A tryptophan lies on one helix of the target, a GyrI-like domain-containing protein from Eubacteriales, with a tyrosine one turn further along. The binding site takes in this helix and the nearby strands and loops. The binder is a nanobody (VHH) of 121 residues. All structures and binding effects described here are predicted by computation, and none has been measured.

Target sequence: MEYDIVTLEEKKVIGLEGRTSNQDPRMQEVIGGLWQQLYGQGCYGQIQDKSNDRAIGLYSDYENQDAGLYSITVGCEVKAVPDVIAEPFVLKVIPAGRYARFEIYGDEVEAVGQLWGEIWKLPLKRTFTGDFEEYYPVEEGREPKICVYIAVR

Starting nanobody: QVQLQESGGGLVQPGGSLRLSCAASGRIRRVEGASWFRQAPGKEREFVAVALVIGGRRFYADSVQGRFTVSRDDAKNTVYLQMNSLKPEDTAVYYCAITLRDDSGDLYTYWGQGTQVTVSS

Here is the predicted structure of the unmutated complex.
Amino acid sequence: MEYDIVTLEEKKVIGLEGRTSNQDPRMQEVIGGLWQQLYGQGCYGQIQDKSNDRAIGLYSDYENQDAGLYSITVGCEVKAVPDVIAEPFVLKVIPAGRYARFEIYGDEVEAVGQLWGEIWKLPLKRTFTGDFEEYYPVEEGREPKICVYIAVR
Amino acid sequence: QVQLQESGGGLVQPGGSLRLSCAASGRIRRVEGASWFRQAPGKEREFVAVALVIGGRRFYADSVQGRFTVSRDDAKNTVYLQMNSLKPEDTAVYYCAITLRDDSGDLYTYWGQGTQVTVSS
Repeated sequence: MEYDIVTLEEKKVIGLEGRTSNQDPRMQEVIGGLWQQLYGQGCYGQIQDKSNDRAIGLYSDYENQDAGLYSITVGCEVKAVPDVIAEPFVLKVIPAGRYARFEIYGDEVEAVGQLWGEIWKLPLKRTFTGDFEEYYPVEEGREPKICVYIAVR
Repeated sequence: QVQLQESGGGLVQPGGSLRLSCAASGRIRRVEGASWFRQAPGKEREFVAVALVIGGRRFYADSVQGRFTVSRDDAKNTVYLQMNSLKPEDTAVYYCAITLRDDSGDLYTYWGQGTQVTVSS
């Protein structure tokens, strides 16, 4: 399993938040429901001032690292935050810092859950300050792409 | 402007399989995603599966993970739900939904009328 260490500037994310844990018997329903709400209910189009055409799945606000509750926020990076953030949207901040970046292409995007399982076994010095998946648009002639970013020291 | 026709439901024994289809007609372009929901008697409609175009990923409710597969055939403008190892708890009306991006970039979701799936001995 290969990854690069990258340094990122701060990112502001507007999206839809849920709480779950890796032990929640309804975890996938929570996460998948947020993604369906983002796209299937038109919420993505309501987000203004997007930085790019990607989507973000952000894991944050960990109570006990991998062992406890966390937030999952699905949305996108924005250039500017509006004065009022209307429900159901929330604002999250991905801190500036160092990240381990994993790239997944083609049919391997279906194995993102398995990638997370492998990441947990790696000797990464994780900070648990915000970990995220970045989903790329699928253009004609291009294969699916997801990047996973793990916050590290 | 877009019409969805669901099919493939019916009565099946526990452990059996069904394949639901949701055919879209009309101006079908810029599909952004497809999803399935279900509603059992006396319960709220619940998420079953979604296939996103962005990132190419699919998600499933925990209760169907490993048994159901959502897929799309873009040439036929059809969304499928393959349901294997069916259980009585899967009995419900199943609804498909297809999300399209219009010419102005806005997203719109169209819903089917539902198809009954009954899993019983």

Residues are numbered sequentially along each chain, without an antibody numbering scheme. Each design is made from, and compared with, the best so far, called the parent.

## Design 1: T109 in CDR3

T109A is predicted to bind worse. The binder's threonine hydrogen-bonds to the backbone of target G40, whereas alanine has no hydroxyl and only grazes it. Binder T99 gains a bond nearby, but framework D62 loses two and gains one. The missing hydroxyl probably contributes to the setback.

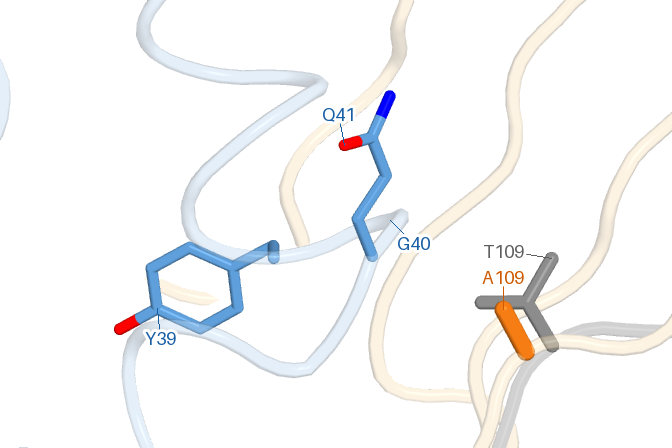
T109A is shown near target Y39, G40 and Q41, with the old side chain gray, the new one orange and target residues blue. Dashes in these pictures mark polar contacts in a single prediction; only those that persist from model to model count as bonds in the text.

## Design 2: R57 in CDR2

R57N is predicted to destabilize the complex severely. The binder's arginine lies against target V112, Y135 and I146, hydrogen-bonds to Y135 and forms a salt bridge with E133. Asparagine is shorter and uncharged, so it probably cannot fill these roles, though no reliable pose emerges to confirm this.

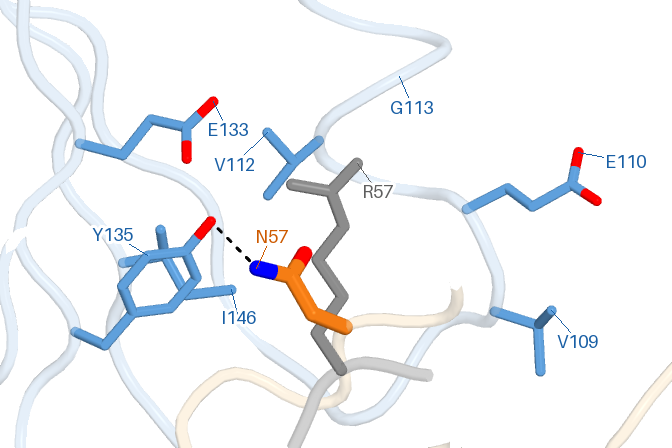
R57N is shown with target V112, E133, Y135 and I146.

## Design 3: L52, I54 and R57

The triple replacement L52V/I54M/R57Q is predicted to bind much worse. In the parent's CDR2, L52 rests on target W35 and Y39, and I54 spans a patch including Y39, A55 and Y135 to P137. The new pose is too uncertain to interpret. Losing the arginine's charge is a plausible cause, but the three effects cannot be separated.

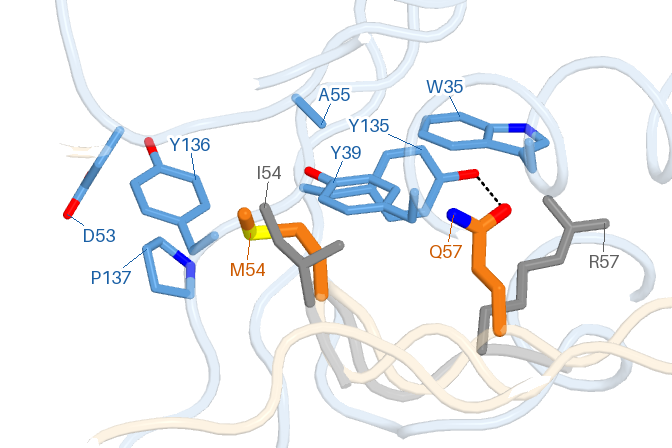
I54M and R57Q are shown with target W35, Y39, Y135 and Y136.

## Design 4: L52, I54 and T109

With L52I/I54M/T109K, the design is predicted to bind far worse. Binder I52 still meets target W35 and Y39, but M54 no longer covers R54, Y135 or Y136. Lysine at binder position 109 gives up the bond to target G40, and binder R57 loses its salt bridge. These losses apparently outweigh a new backbone bond to target V138.

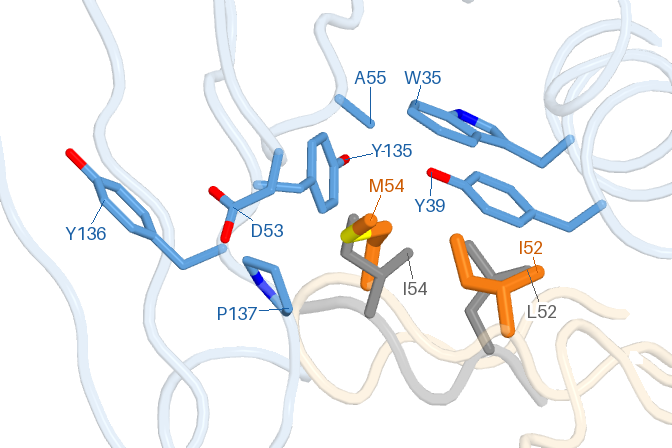
I54M and L52I are shown with target W35, Y39, A55 and P137.

## Design 5: L52, G56 and T99

L52I/G56S/T99P is predicted to destabilize the complex greatly. Binder I52 keeps both aromatic partners, S56 settles against target P144, and P99 in CDR3 brushes Y39 much as threonine did. The contacts do not explain the decline. Replacing glycine and introducing proline both restrict the backbone, which may strain the loops.

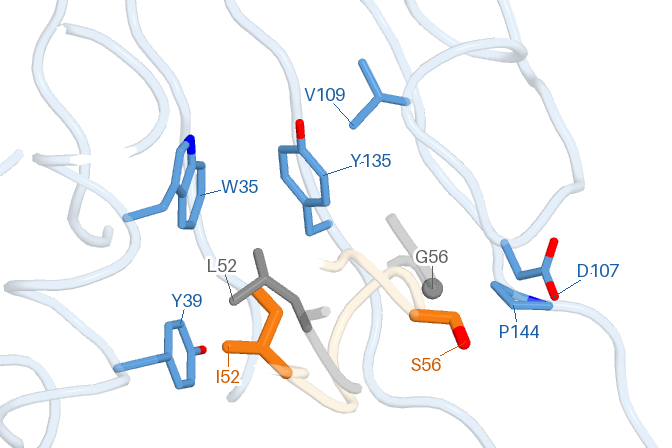
G56S and L52I are shown with target W35, Y39 and P144.

## Design 6: G56 in CDR2

G56R is predicted to bind much worse. Where glycine only skims the target, arginine forms a salt bridge with D107 and lies against V109 and P144. However, binder framework F47 loses contact with target G32 and Q36. A side chain here may shift the whole binder or hinder a turn that suits glycine.

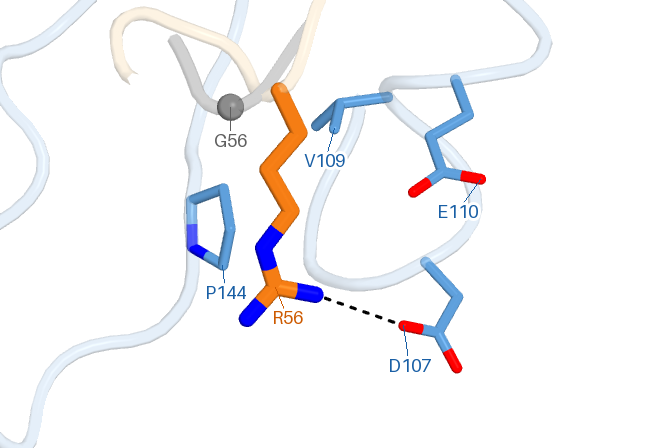
G56R is shown with target D107, V109, E110 and P144.

## Design 7: G55 in CDR2

G55I is predicted to stabilize the complex, and this design becomes the parent. The glycine's backbone hydrogen bond to target Y136 gives way to isoleucine contacts with W35, Y39 and Y135. Burying a hydrophobic side chain among these rings probably repays both that bond and the contacts that neighboring binder I54 gives up.

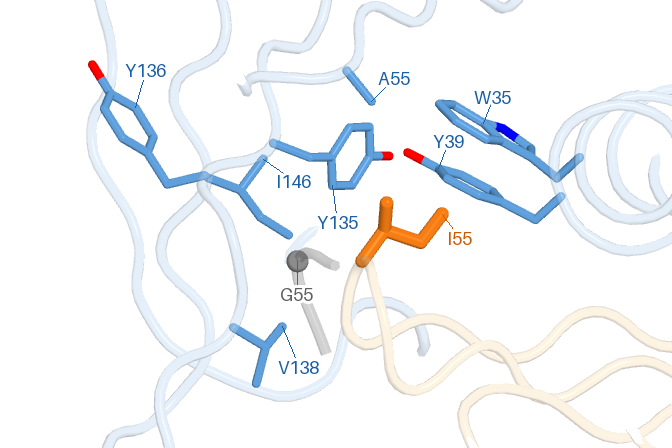
G55I is shown with target W35, Y39, Y135 and Y136.

## Design 8: R29, G33 and I54

R29S/G33L/I54L is predicted to bind better, so all three replacements are carried forward. In the binder's CDR1, position 29 has no lasting contact before or after, while L33 reaches target Q36 and Y39, which glycine did not. Binder residue 54 moves from Y39 to V138, and I55 leaves W35 and Y39 for I146 while keeping Y135. The added cover on the helix may help, although no replacement is tested alone.

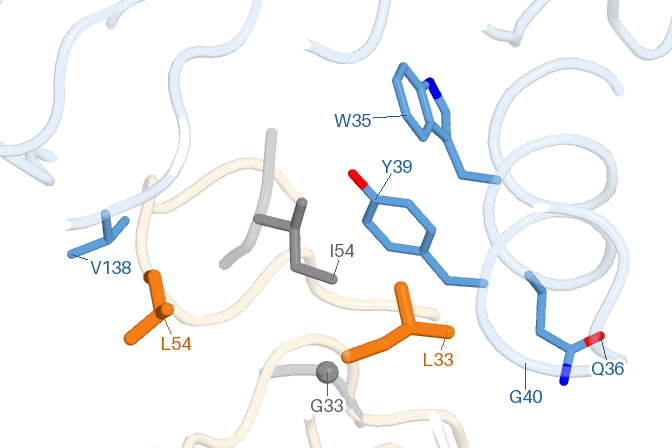
I54L and G33L are shown with target Q36, Y39 and V138, with the old binder laid onto the new pose.

## Design 9: D106 in CDR3

D106E is predicted to leave binding about the same, and the parent stays. Neither acid makes steady contact with the target, so an extra methylene with the same charge probably matters little, even though binder R57 packs less on target Y135.

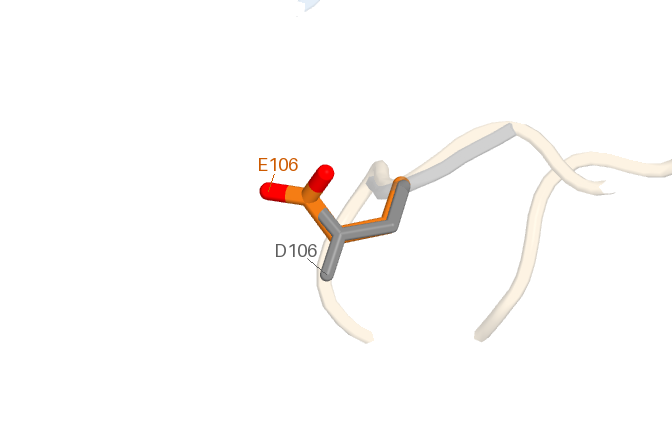
D106E is shown with no target residue close enough to be drawn.

## Design 10: L52, L54 and F59

L52V/L54F/F59I is predicted to destabilize the complex sharply. Binder V52 keeps target W35 but loses Y39, which F54 now touches while bonding to the backbone of V138. Binder I59 retains phenylalanine's partners, Q28, I31, G32 and W35. Smaller side chains at 52 and 59 may cover the helix less fully, and binder R57 also loses target V112.

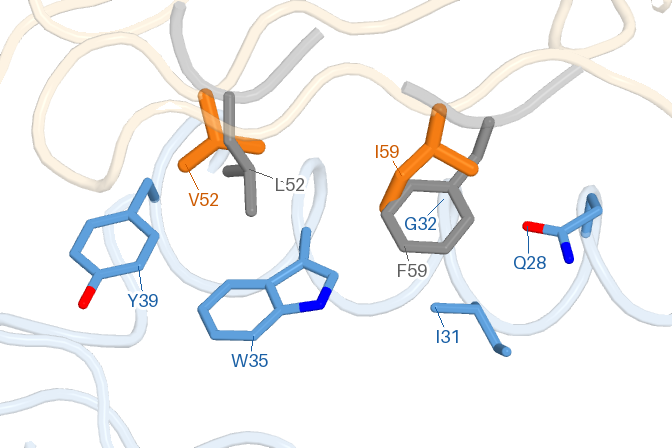
F59I and L52V are shown with target Q28, I31, G32, W35 and Y39.

## Design 11: S35 at the end of CDR1

The replacement S35P is predicted to bind far worse. Proline presses on target Q36, which serine scarcely reaches, but binder F47 loses target G32 and binder L52 loses Y39. Proline lacks a backbone NH and may distort the strand supporting this face of the nanobody.

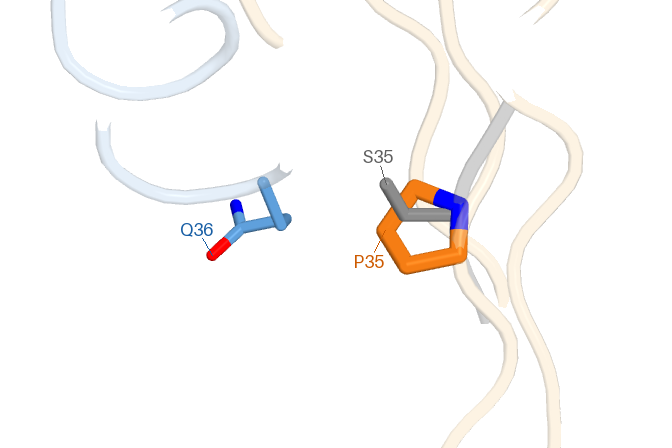
S35P is shown with target Q36.

## Design 12: V53, I55 and D106

V53T/I55G/D106E is predicted to bind better and becomes the parent. Binder T53 just reaches target V138, and E106 remains out of contact. Restoring glycine at 55 gives up close packing on target Y135 and I146, but binder L54 moves from V138 onto Y39 and Y135.

Since D106E alone made little difference, the CDR2 replacements are the likelier cause. Together with design 7, this suggests that the target's tyrosines favor an aliphatic partner, which either binder position 54 or 55 can supply.

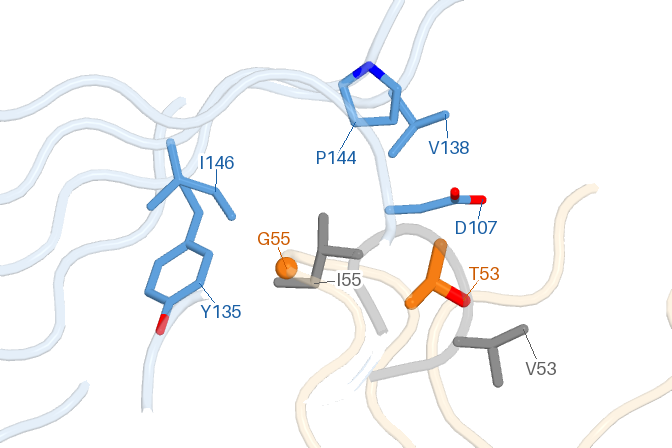
I55G and V53T are shown with target Y135, V138 and I146.

## Design 13: L54, R101 and L107

L54F/R101P/L107R is predicted to destabilize the complex. Binder F54 adds target W35 to leucine's two tyrosines. In CDR3, P101 loses a faint contact with target Y44, while R107 still lies on Y39 and Y44, putting a charge where leucine was nonpolar. Elsewhere, backbone bonds to target V138 and E29 disappear as other bonds form, leaving no single clear cause.

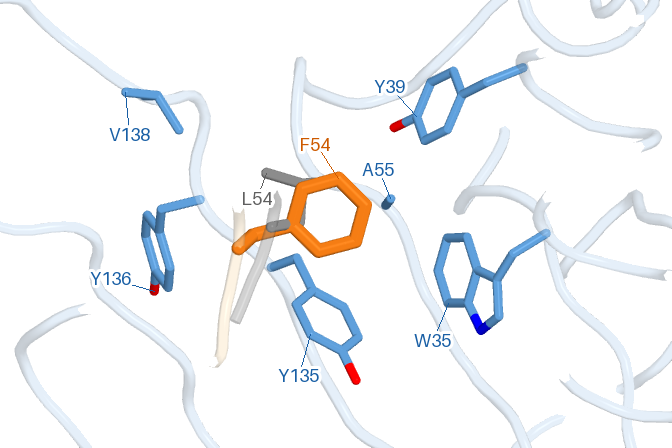
L54F is shown with target W35, Y39 and Y135.

## Design 14: R58 in CDR2

With R58G, the nanobody is predicted to bind worse. Arginine rests on target V109, in a loop rich in acidic residues, whereas glycine only brushes Q28. The lost packing and positive charge, or a looser backbone, probably outweigh new CDR1 contacts with target W35 and Y39.

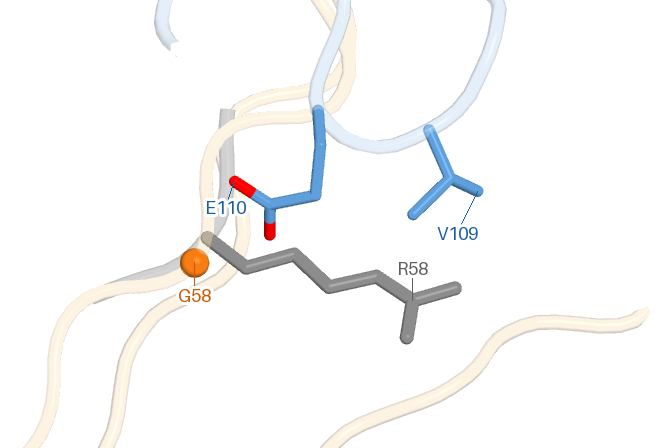
R58G is shown with target V109 and E110.

## Design 15: R30, E32 and L52

R30K/E32K/L52H is predicted to bind much worse. Binder K30 touches target V138 without arginine's hydrogen bond to its backbone. Binder K32 reaches Y39, which glutamate did not, while L54 loses that ring. H52 still meets target W35 and Y39, but a polar imidazole may suit them less well than leucine does.

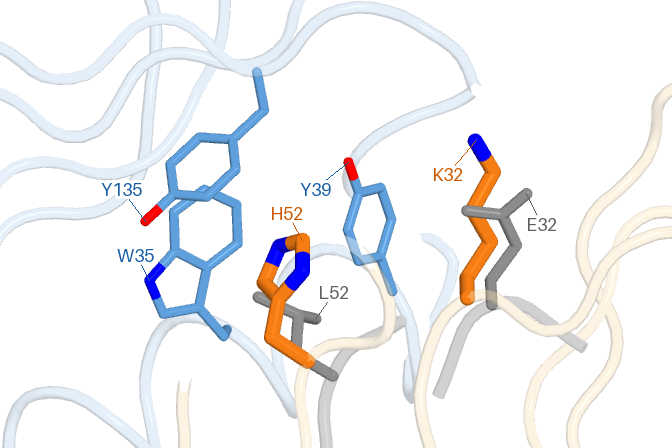
L52H and E32K are shown with target W35, Y39 and Y135.

## Design 16: R30, R57 and R58

R30T/R57Y/R58I is predicted to destabilize the complex. Binder T30 touches target V138 without bonding to it, and I58 leaves V109. Binder Y57 keeps target V112 and hydrogen-bonds to E133, but lacks the salt bridge and the Y135 contacts. The decline is milder than with the earlier replacements at 57, perhaps because tyrosine can still reach the acid.

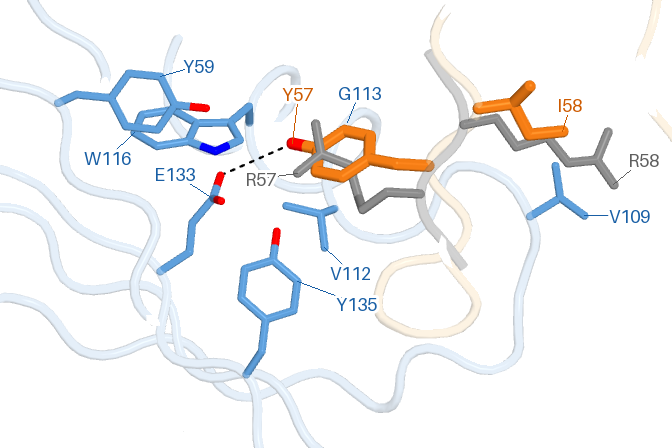
R57Y and R58I are shown with target V109, V112, E133 and Y135.

## What the target favors

The best overall is design 12, which is predicted to bind far better than the start, with a confidently modelled interface. It carries R29S/G33L/V53T/I54L/D106E.

Final nanobody: QVQLQESGGGLVQPGGSLRLSCAASGRISRVELASWFRQAPGKEREFVAVALTLGGRRFYADSVQGRFTVSRDDAKNTVYLQMNSLKPEDTAVYYCAITLRDDSGELYTYWGQGTQVTVSS

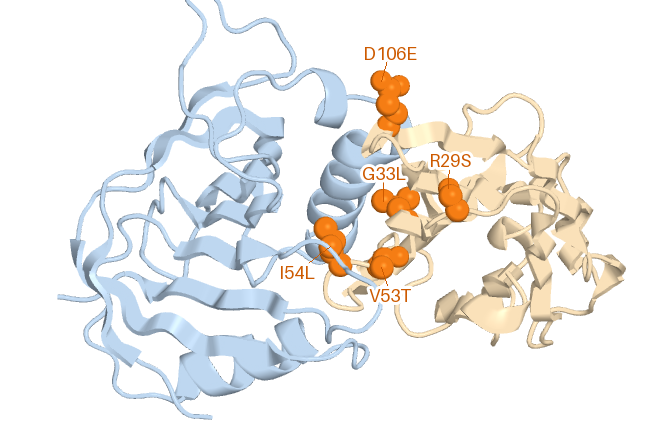
The whole final complex is shown with the target pale blue, the binder pale orange and the side chains that differ from the start as orange spheres.

The predictions favor hydrophobic cover for target W35, Y39 and Y135, supplied by binder L33, L52, L54, F59 and L107. Every design replacing binder L52 fares much worse, although none replaces it alone. Beside this patch, the favored partner for target E133 and Y135 is a long, positive side chain, binder R57.

Around these central contacts, the predictions favor arginine at binder position 58, against target V109, and hydrogen-bond donors for the target backbone: binder T109 for G40 and, less certainly, R30 for V138. Binder framework residues F47, Y60 and D62 complete the interface along target P25 to G32.

They disfavor shortening or neutralizing binder R57, adding a side chain at binder G56, and placing proline at binder position 35. An added contact, even a salt bridge, is not expected to help if it displaces the packing already on the target helix.